Fitting a nanobody to a Bremerella carboxypeptidase regulatory-like domain

How does a binder grip a surface where greasy side chains and positive charges lie close together? On this carboxypeptidase regulatory-like domain-containing protein from Bremerella, the site is a set of strands and flanking loops that mix methionine, leucine and proline with lysine and arginine. The binder, a nanobody, has to find a fit among both kinds of chemistry.

Target sequence: MNLTRNQWRQILPLLSILALTVGCGQTTYDGVGAVEGTITLDGHAYPNAMITFSPINGGRPSNGLTDEQGHYELVYIRTQKGAEVGQHSVKILTMPEKHNGPGMPSTAMPKEVLPIRYNRRSELKATVEEKANTIDFALESK

Starting nanobody: QVQLQESGGGLVQPGGSLRLSCAASGTSSNLYNTGWYRQAPGKERELVASIYIFDVTLYAESVEGRFTISRDNVKNTLYLQMNSLKPEDTAMYYCRDYMDGSWGQGTQVTVSS

Predicted starting complex, target first:
């Protein structure tokens, strides 16, 4: 008698019990495209960057924050992702490390690390299409 | 260029309250990364409170629990609710848009005992 024991897979017909749910979806806005991408500085992933897409014709800006891999995703309103379709002026700033939450840091004003051509005098532009957009920014510290 | 105009300052007794407003206008006037600063006579301008994208807020230790920063994106206005005011809160109060680097002209707050 061999030691081959039963290895029974349960052979039930897969009743695809489709849970009938389409949850109430998030509010969607016509003319909004999803936007994500990566920010680098001198070829290295750049975390803690605040990025804002502002429509050139007026309208609601969209914001993102880069993670440890330099990846961001824009938020349009509340939890809805994306930005309005069309051309945007783009500004990128570094979030101050010691300005998060309780335990307020020194009153000294932090200096922006990134060149002013990426923020106060931004030369950055992007076009958002009515689809998923991947838009990367390769910044230079010079 | 964003244009910033503060209002709501004045004379108040210790323990009183004031609400400052900062109205923004002009290009890029969305006040997403912005804050309040103050300057007392003979002192350097110091940070009071900041508000960033996703409503992340920061406060100076001297005002935490007494002041509340907020904004109204429809009105394009930044607020500072100041409660339990003390004489050491006496200063010229400025708003700043961090995206543009612009300052307002200031509004005076005087807390007189």
């Amino acid at each position: 008698m061999n030691l081959t024991r039963n290895q029974w897979r349960q052979i039930l017909p897969l009743l695809s019990i489709l849970a009938l749910t389409v949850g109430c979806g998030q509010t969607t806005y016509d003319g909004v495209g999803a936007v994500e991408g990566t920010i680098t500085l001198d070829g290295h992933a750049y975390p803690n960057a605040m990025i804002t897409f502002s429509p050139i014709n007026g309208g609601r800006p969209s914001n993102g924050l880069t993670d440890e891999q330099g990846h961001y995703e824009l938020v349009y309103i509340r939890t809805q992702k994306g930005a309005e379709v069309g051309q945007h002026s783009v500004k990128i700033l570094t979030m101050p490390e010691k300005h998060n939450g309780p335990g307020m840091p020194s009153t000294a004003m932090p200096k922006e690390v990134l060149p002013i051509r990426y923020n106060r005098r931004s030369e950055l532009k992007a076009t958002v299409e009515e689809k998923a957009n991947t838009i990367d920014f390769a910044l230079e510290s010079k | 260029q964003v244009q910033l105009q503060e209002s709501g300052g004045g004379l108040v007794q210790p323990g009183g309250s004031l609400r400052l407003s900062c109205a923004a206008s002009g290009t890029s006037s969305n006040l997403y990364n912005t804050g309040w600063y103050r300057q007392a006579p003979g002192k350097e301008r110091e940070l009071v409170a900041s508000i960033y994208i996703f409503d992340v807020t920061l406060y100076a230790e001297s005002v935490e629990g007494r002041f509340t920063i907020s904004r109204d994106n429809v009105k394009n206005t930044l607020y500072l609710q100041m409660n339990s005011l003390k004489p050491e809160d006496t200063a010229m109060y400025y708003c700043r848009d961090y995206m543009d680097g612009s300052w307002g002209q200031g509004t005076q707050v005087t807390v007189s005992s």

All structures and outcomes here are computed predictions, untested by experiment. Residues are numbered sequentially along each chain, not by an antibody scheme. Each design is made from, and compared with, the best one so far, called the template.

The nanobody's Gly101, in CDR3, lies just within reach of the target's Arg120. What does G101W do?

Result: Predicted binding is essentially unchanged, so the template stays. The tryptophan rests against Arg120, while the binder's Glu46 leaves target Thr107 and its Arg96 is no longer near the like charge of Arg120. These gains and losses may cancel.

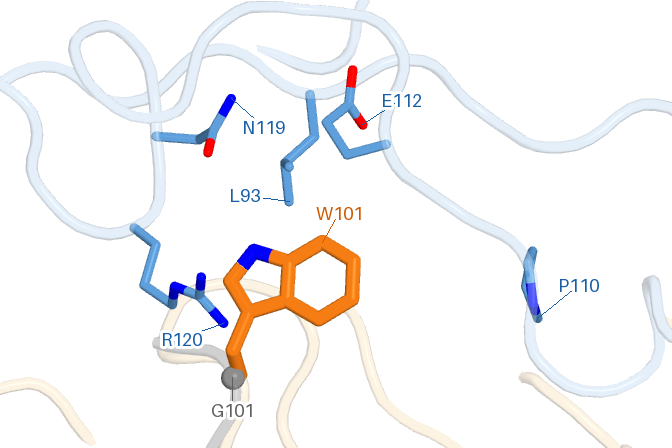
G101W near target Asn119 and Arg120, with the old side chain gray, the new one orange and target residues blue. Dashes in these pictures mark polar contacts in a single prediction; only those that persist from model to model count as bonds in the text.

In CDR1, Tyr32 lies against the target's Pro61 and Asn63. What happens when Y32F removes its hydroxyl?

Result: Predicted binding is greatly improved, and this design becomes the template. Phenylalanine keeps those contacts and also reaches target Thr52. The hydroxyl may have been costly to bury without a good hydrogen-bond partner.

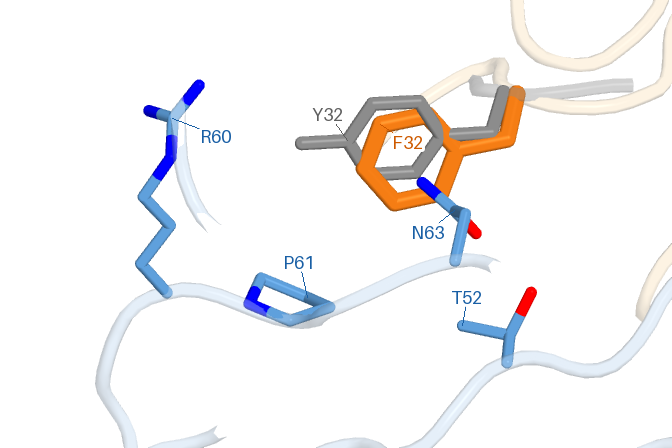
Y32F with target Thr52, Pro61 and Asn63.

Asp100 of CDR3 only grazes the target's Lys91 and Arg120. How does reversing its charge with D100R play out?

Result: The mutation sharply reduces predicted binding, and the model cannot place the nanobody reliably. Charges act at a distance, so arginine probably turns an attraction to these basic residues into repulsion.

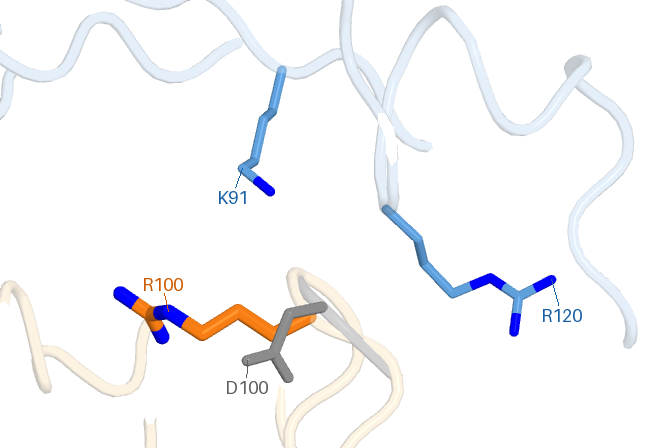
D100R laid onto the template's pose, beside target Lys91 and Arg120.

CDR2's Tyr52 meets the target's Met50, Met95 and Pro96. What follows from Y52F?

Result: Predicted binding is strongly reduced, with no dependable binding geometry. The hydroxyl seems to matter here, unlike at position 32, although the contacts do not show why.

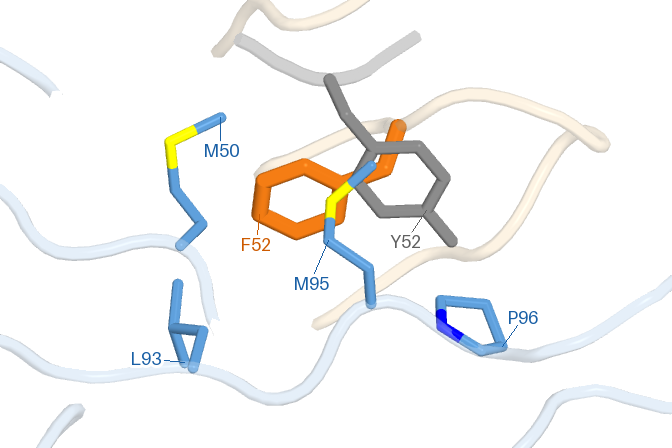
Y52F among target Met50, Met95 and Pro96.

Met99 in CDR3 lies across the target's Thr52 and Lys91, with a backbone hydrogen bond to Lys91. How does M99I compare?

Result: Here predicted binding is much reduced, and the docking becomes uncertain. Isoleucine is also hydrophobic, but it branches next to the backbone and may not fit where flexible methionine does.

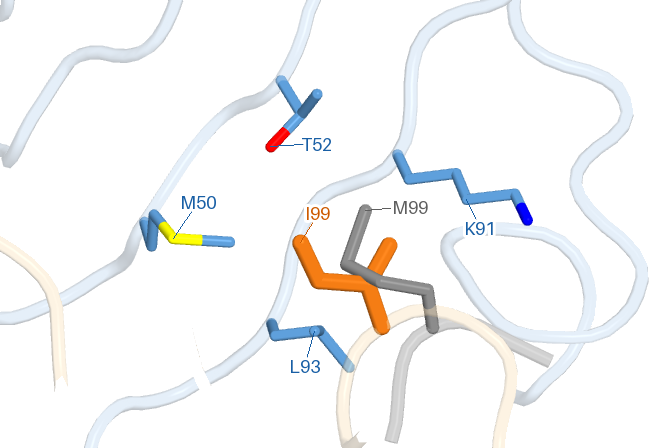
M99I with target Thr52, Lys91 and Leu93.

The CDR1 residue Asn30 touches the target's Pro61. What is the effect of N30Y?

Result: Predicted binding is improved, and Tyr30 joins Phe32 in the new template. Its partner is still Pro61. Aromatic rings stack well on proline, so the gain probably comes from a better contact with the same residue.

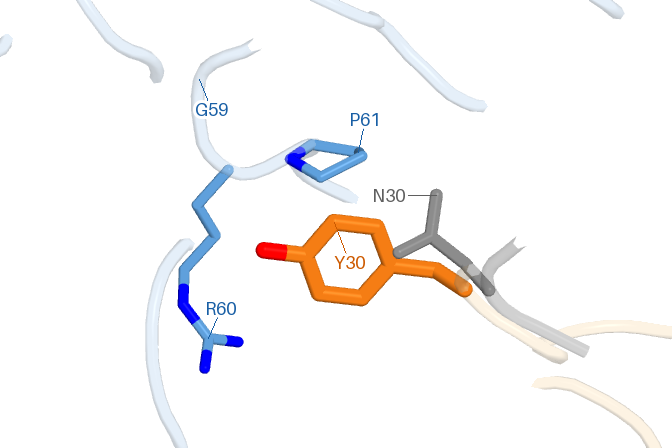
N30Y beside target Gly59, Arg60 and Pro61.

The binder's Met99 still rests on target Thr52 and Lys91. What about M99K?

Result: A large reduction in predicted binding follows, and no convincing complex emerges. Lysine is flexible and unbranched, but it would bring a positive charge next to Lys91. Taken with isoleucine, this suggests that both shape and a nonpolar character matter.

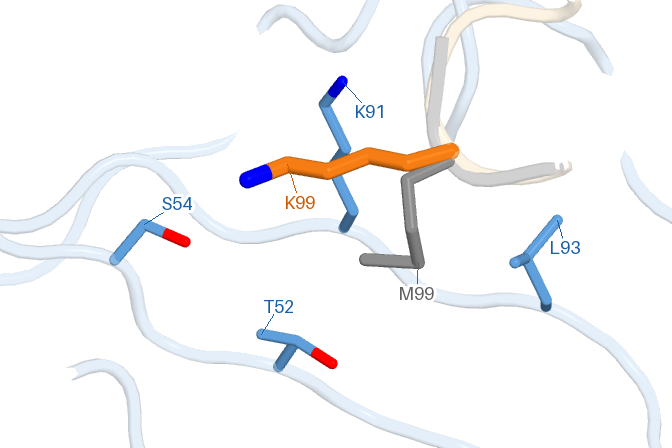
M99K laid onto the template's pose, near target Thr52, Lys91 and Leu93.

Phe54 of CDR2 covers the target's Asn63, Gly64, Leu65 and Val75. How does the interface respond to F54D?

Result: Predicted binding is greatly reduced, leaving the nanobody's position unresolved. Small, charged aspartate is probably a poor cover for this largely nonpolar patch.

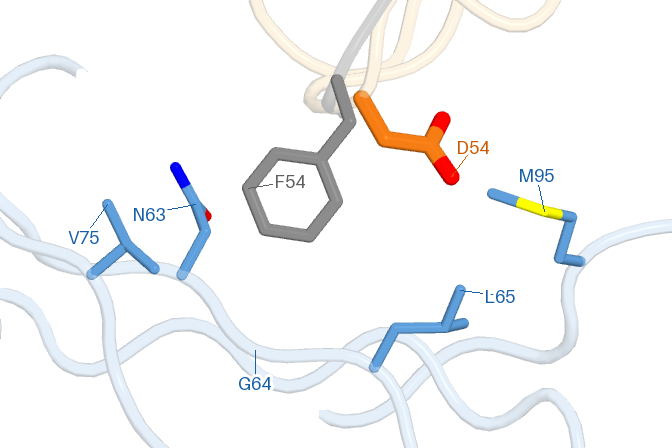
F54D laid onto the template's pose, by target Asn63, Gly64, Leu65 and Val75.

Tyr98 in CDR3 makes only glancing contact with the target's Leu93 and Arg120. What does trimming it with Y98A do?

Result: It reduces predicted binding by a wide margin. Alanine remains at the fringe of the same residues, and the binder's Leu58 gains contact with target Lys98. These contacts do not explain the loss, but the ring may support the shape of CDR3.

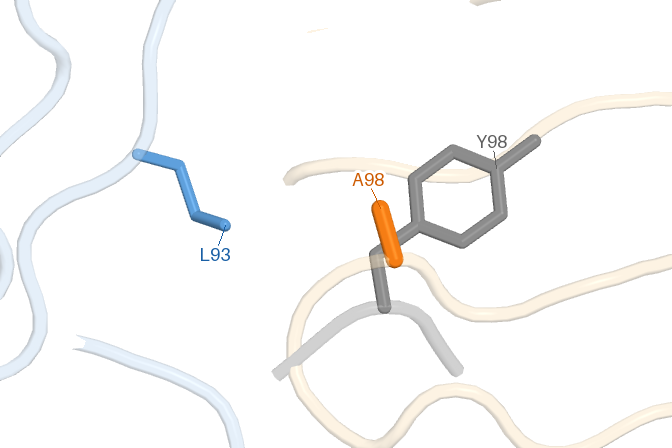
Y98A near target Leu93.

Asn33 of CDR1 sits against the target's Met50 and Leu93. How does N33F fare?

Result: Predicted binding is heavily reduced. Phenylalanine touches the same residues and the binder's Arg96 reaches target Met109, but the binder's Phe54 loses target Asn63 and Gly64. The bulkier side chain may push the interface out of register.

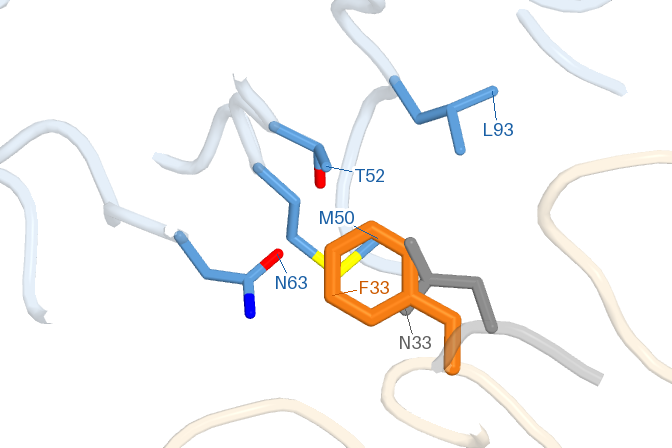
N33F with target Met50, Asn63 and Leu93.

In the template, Phe54 spans target Asn63, Gly64, Leu65 and Val75. What comes of F54I?

Result: Again predicted binding is much reduced, and the model settles on no trustworthy arrangement. Since neither aspartate nor isoleucine serves, the patch seems to need a broad, flat ring, which suits the exposed backbone at Gly64.

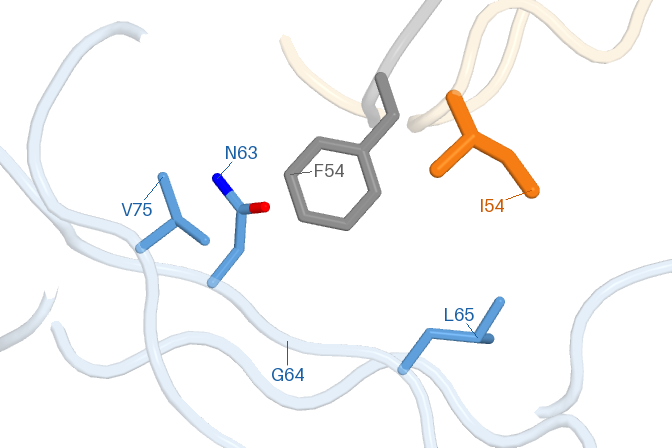
F54I over target Asn63, Gly64, Leu65 and Val75.

Leu58 of CDR2 leans on the target's Pro96. What difference does L58H make?

Result: Predicted binding is about the same, and the template keeps leucine. Histidine retains Pro96 and adds target Lys98, so this position appears to tolerate some polarity without profiting from the extra contact.

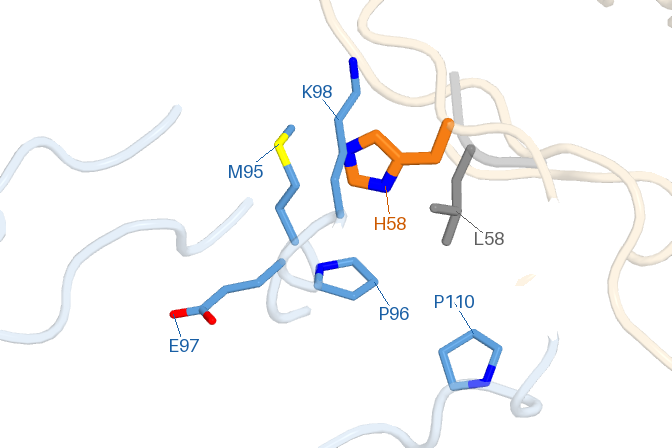
L58H beside target Pro96 and Lys98.

The binder's Tyr98 remains at the edge of target Leu93 and Arg120. What happens with Y98F?

Result: The mutation leaves predicted binding effectively unchanged and is not carried forward. Its contacts remain marginal. Set beside alanine, phenylalanine suggests that the ring matters and the hydroxyl is dispensable.

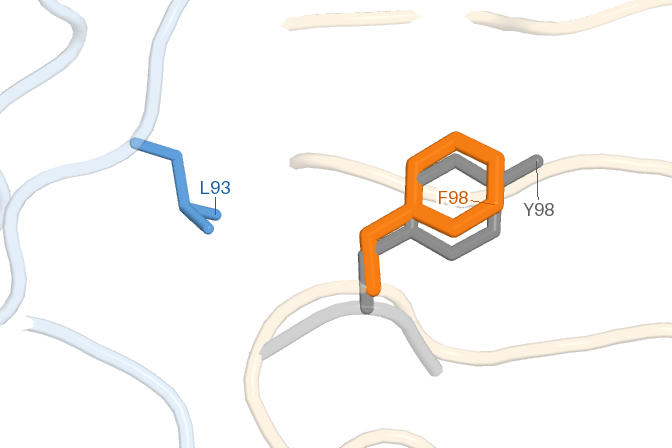
Y98F near target Leu93.

CDR1's Phe32 now contacts the target's Pro61 and Asn63. How does the smaller side chain of F32V perform?

Result: Predicted binding is improved, making this design the template. Valine keeps only Pro61 and the binder's Phe54 loses target Leu65, but the binder's Tyr30 now also lies along target Gly59 and Arg60. A compact nonpolar residue may let CDR1 settle against this loop, a fit that neither aromatic residue at position 32 gives.

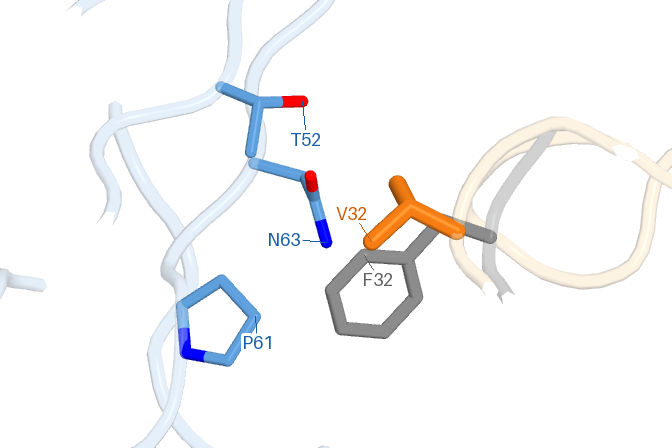
F32V with target Thr52, Pro61 and Asn63.

Tyr30 of the nanobody lies along the target's Gly59, Arg60 and Pro61. What does Y30K bring?

Result: Predicted binding is steeply reduced, and the binding mode is left in doubt. Lysine gives up the ring that probably stacks on Pro61, and its charge may be repelled by Arg60.

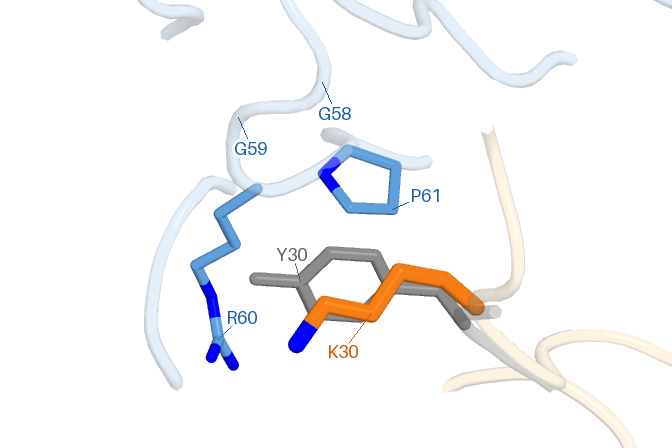
Y30K laid onto the template's pose, next to target Gly59, Arg60 and Pro61.

The binder's Asn33 still touches target Met50 and Leu93. How does N33L, of similar size but nonpolar, turn out?

Result: The design shows greatly reduced predicted binding. Leucine meets the same residues, so the contacts offer no explanation. With phenylalanine also losing, bulk cannot be the whole story, and asparagine's polar amide may help organize the binder's loops.

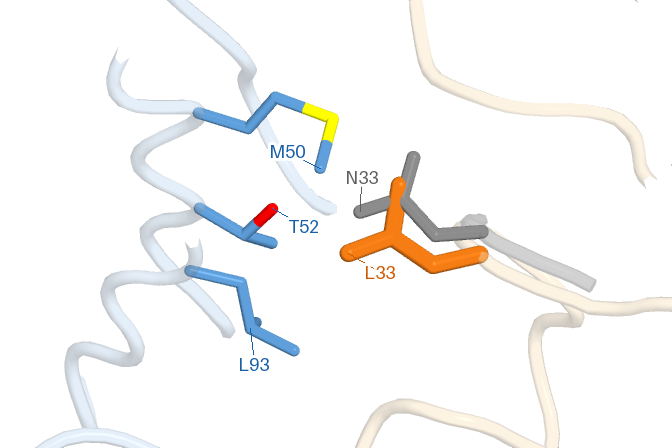
N33L with target Met50, Thr52 and Leu93.

The best design overall carries N30Y/Y32V, with position 32 reached by way of phenylalanine. Its predicted binding is greatly improved over the start, and its interface is modelled with confidence.

Final nanobody: QVQLQESGGGLVQPGGSLRLSCAASGTSSYLVNTGWYRQAPGKERELVASIYIFDVTLYAESVEGRFTISRDNVKNTLYLQMNSLKPEDTAMYYCRDYMDGSWGQGTQVTVSS

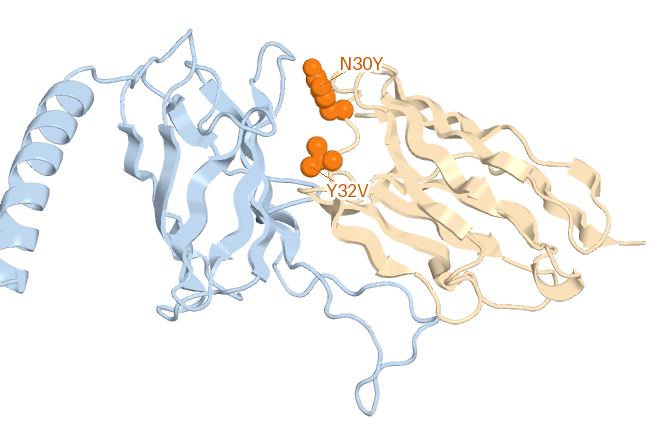
The final complex, with the target pale blue, the binder pale orange and the side chains that differ from the start as orange spheres.

What does this target want from a binder? In CDR1, the predictions favor an aromatic residue at position 30 along the target's Gly59 to Pro61 loop, a small nonpolar one at 32, and asparagine at 33 against target Met50 and Leu93. In CDR2, they favor Tyr52, hydroxyl included, on target Met50 and Pro96, and the flat ring of Phe54 over target Asn63, Gly64 and Val75. In CDR3, they favor a ring at 98, flexible Met99 on target Thr52 and Lys91, and keeping the acidic Asp100. The binder's Ile53 and its framework residues Tyr37, Glu46, Leu47 and Trp103 also meet the target, but their needs are untested.

Binder positions 58 and 101 accept the mutations tried without a predicted gain. The predictions argue against positive charge at 30, 99 or 100, near the target's own basic residues, against isoleucine at 54 or 99, and against making position 33 hydrophobic merely because its neighbors are.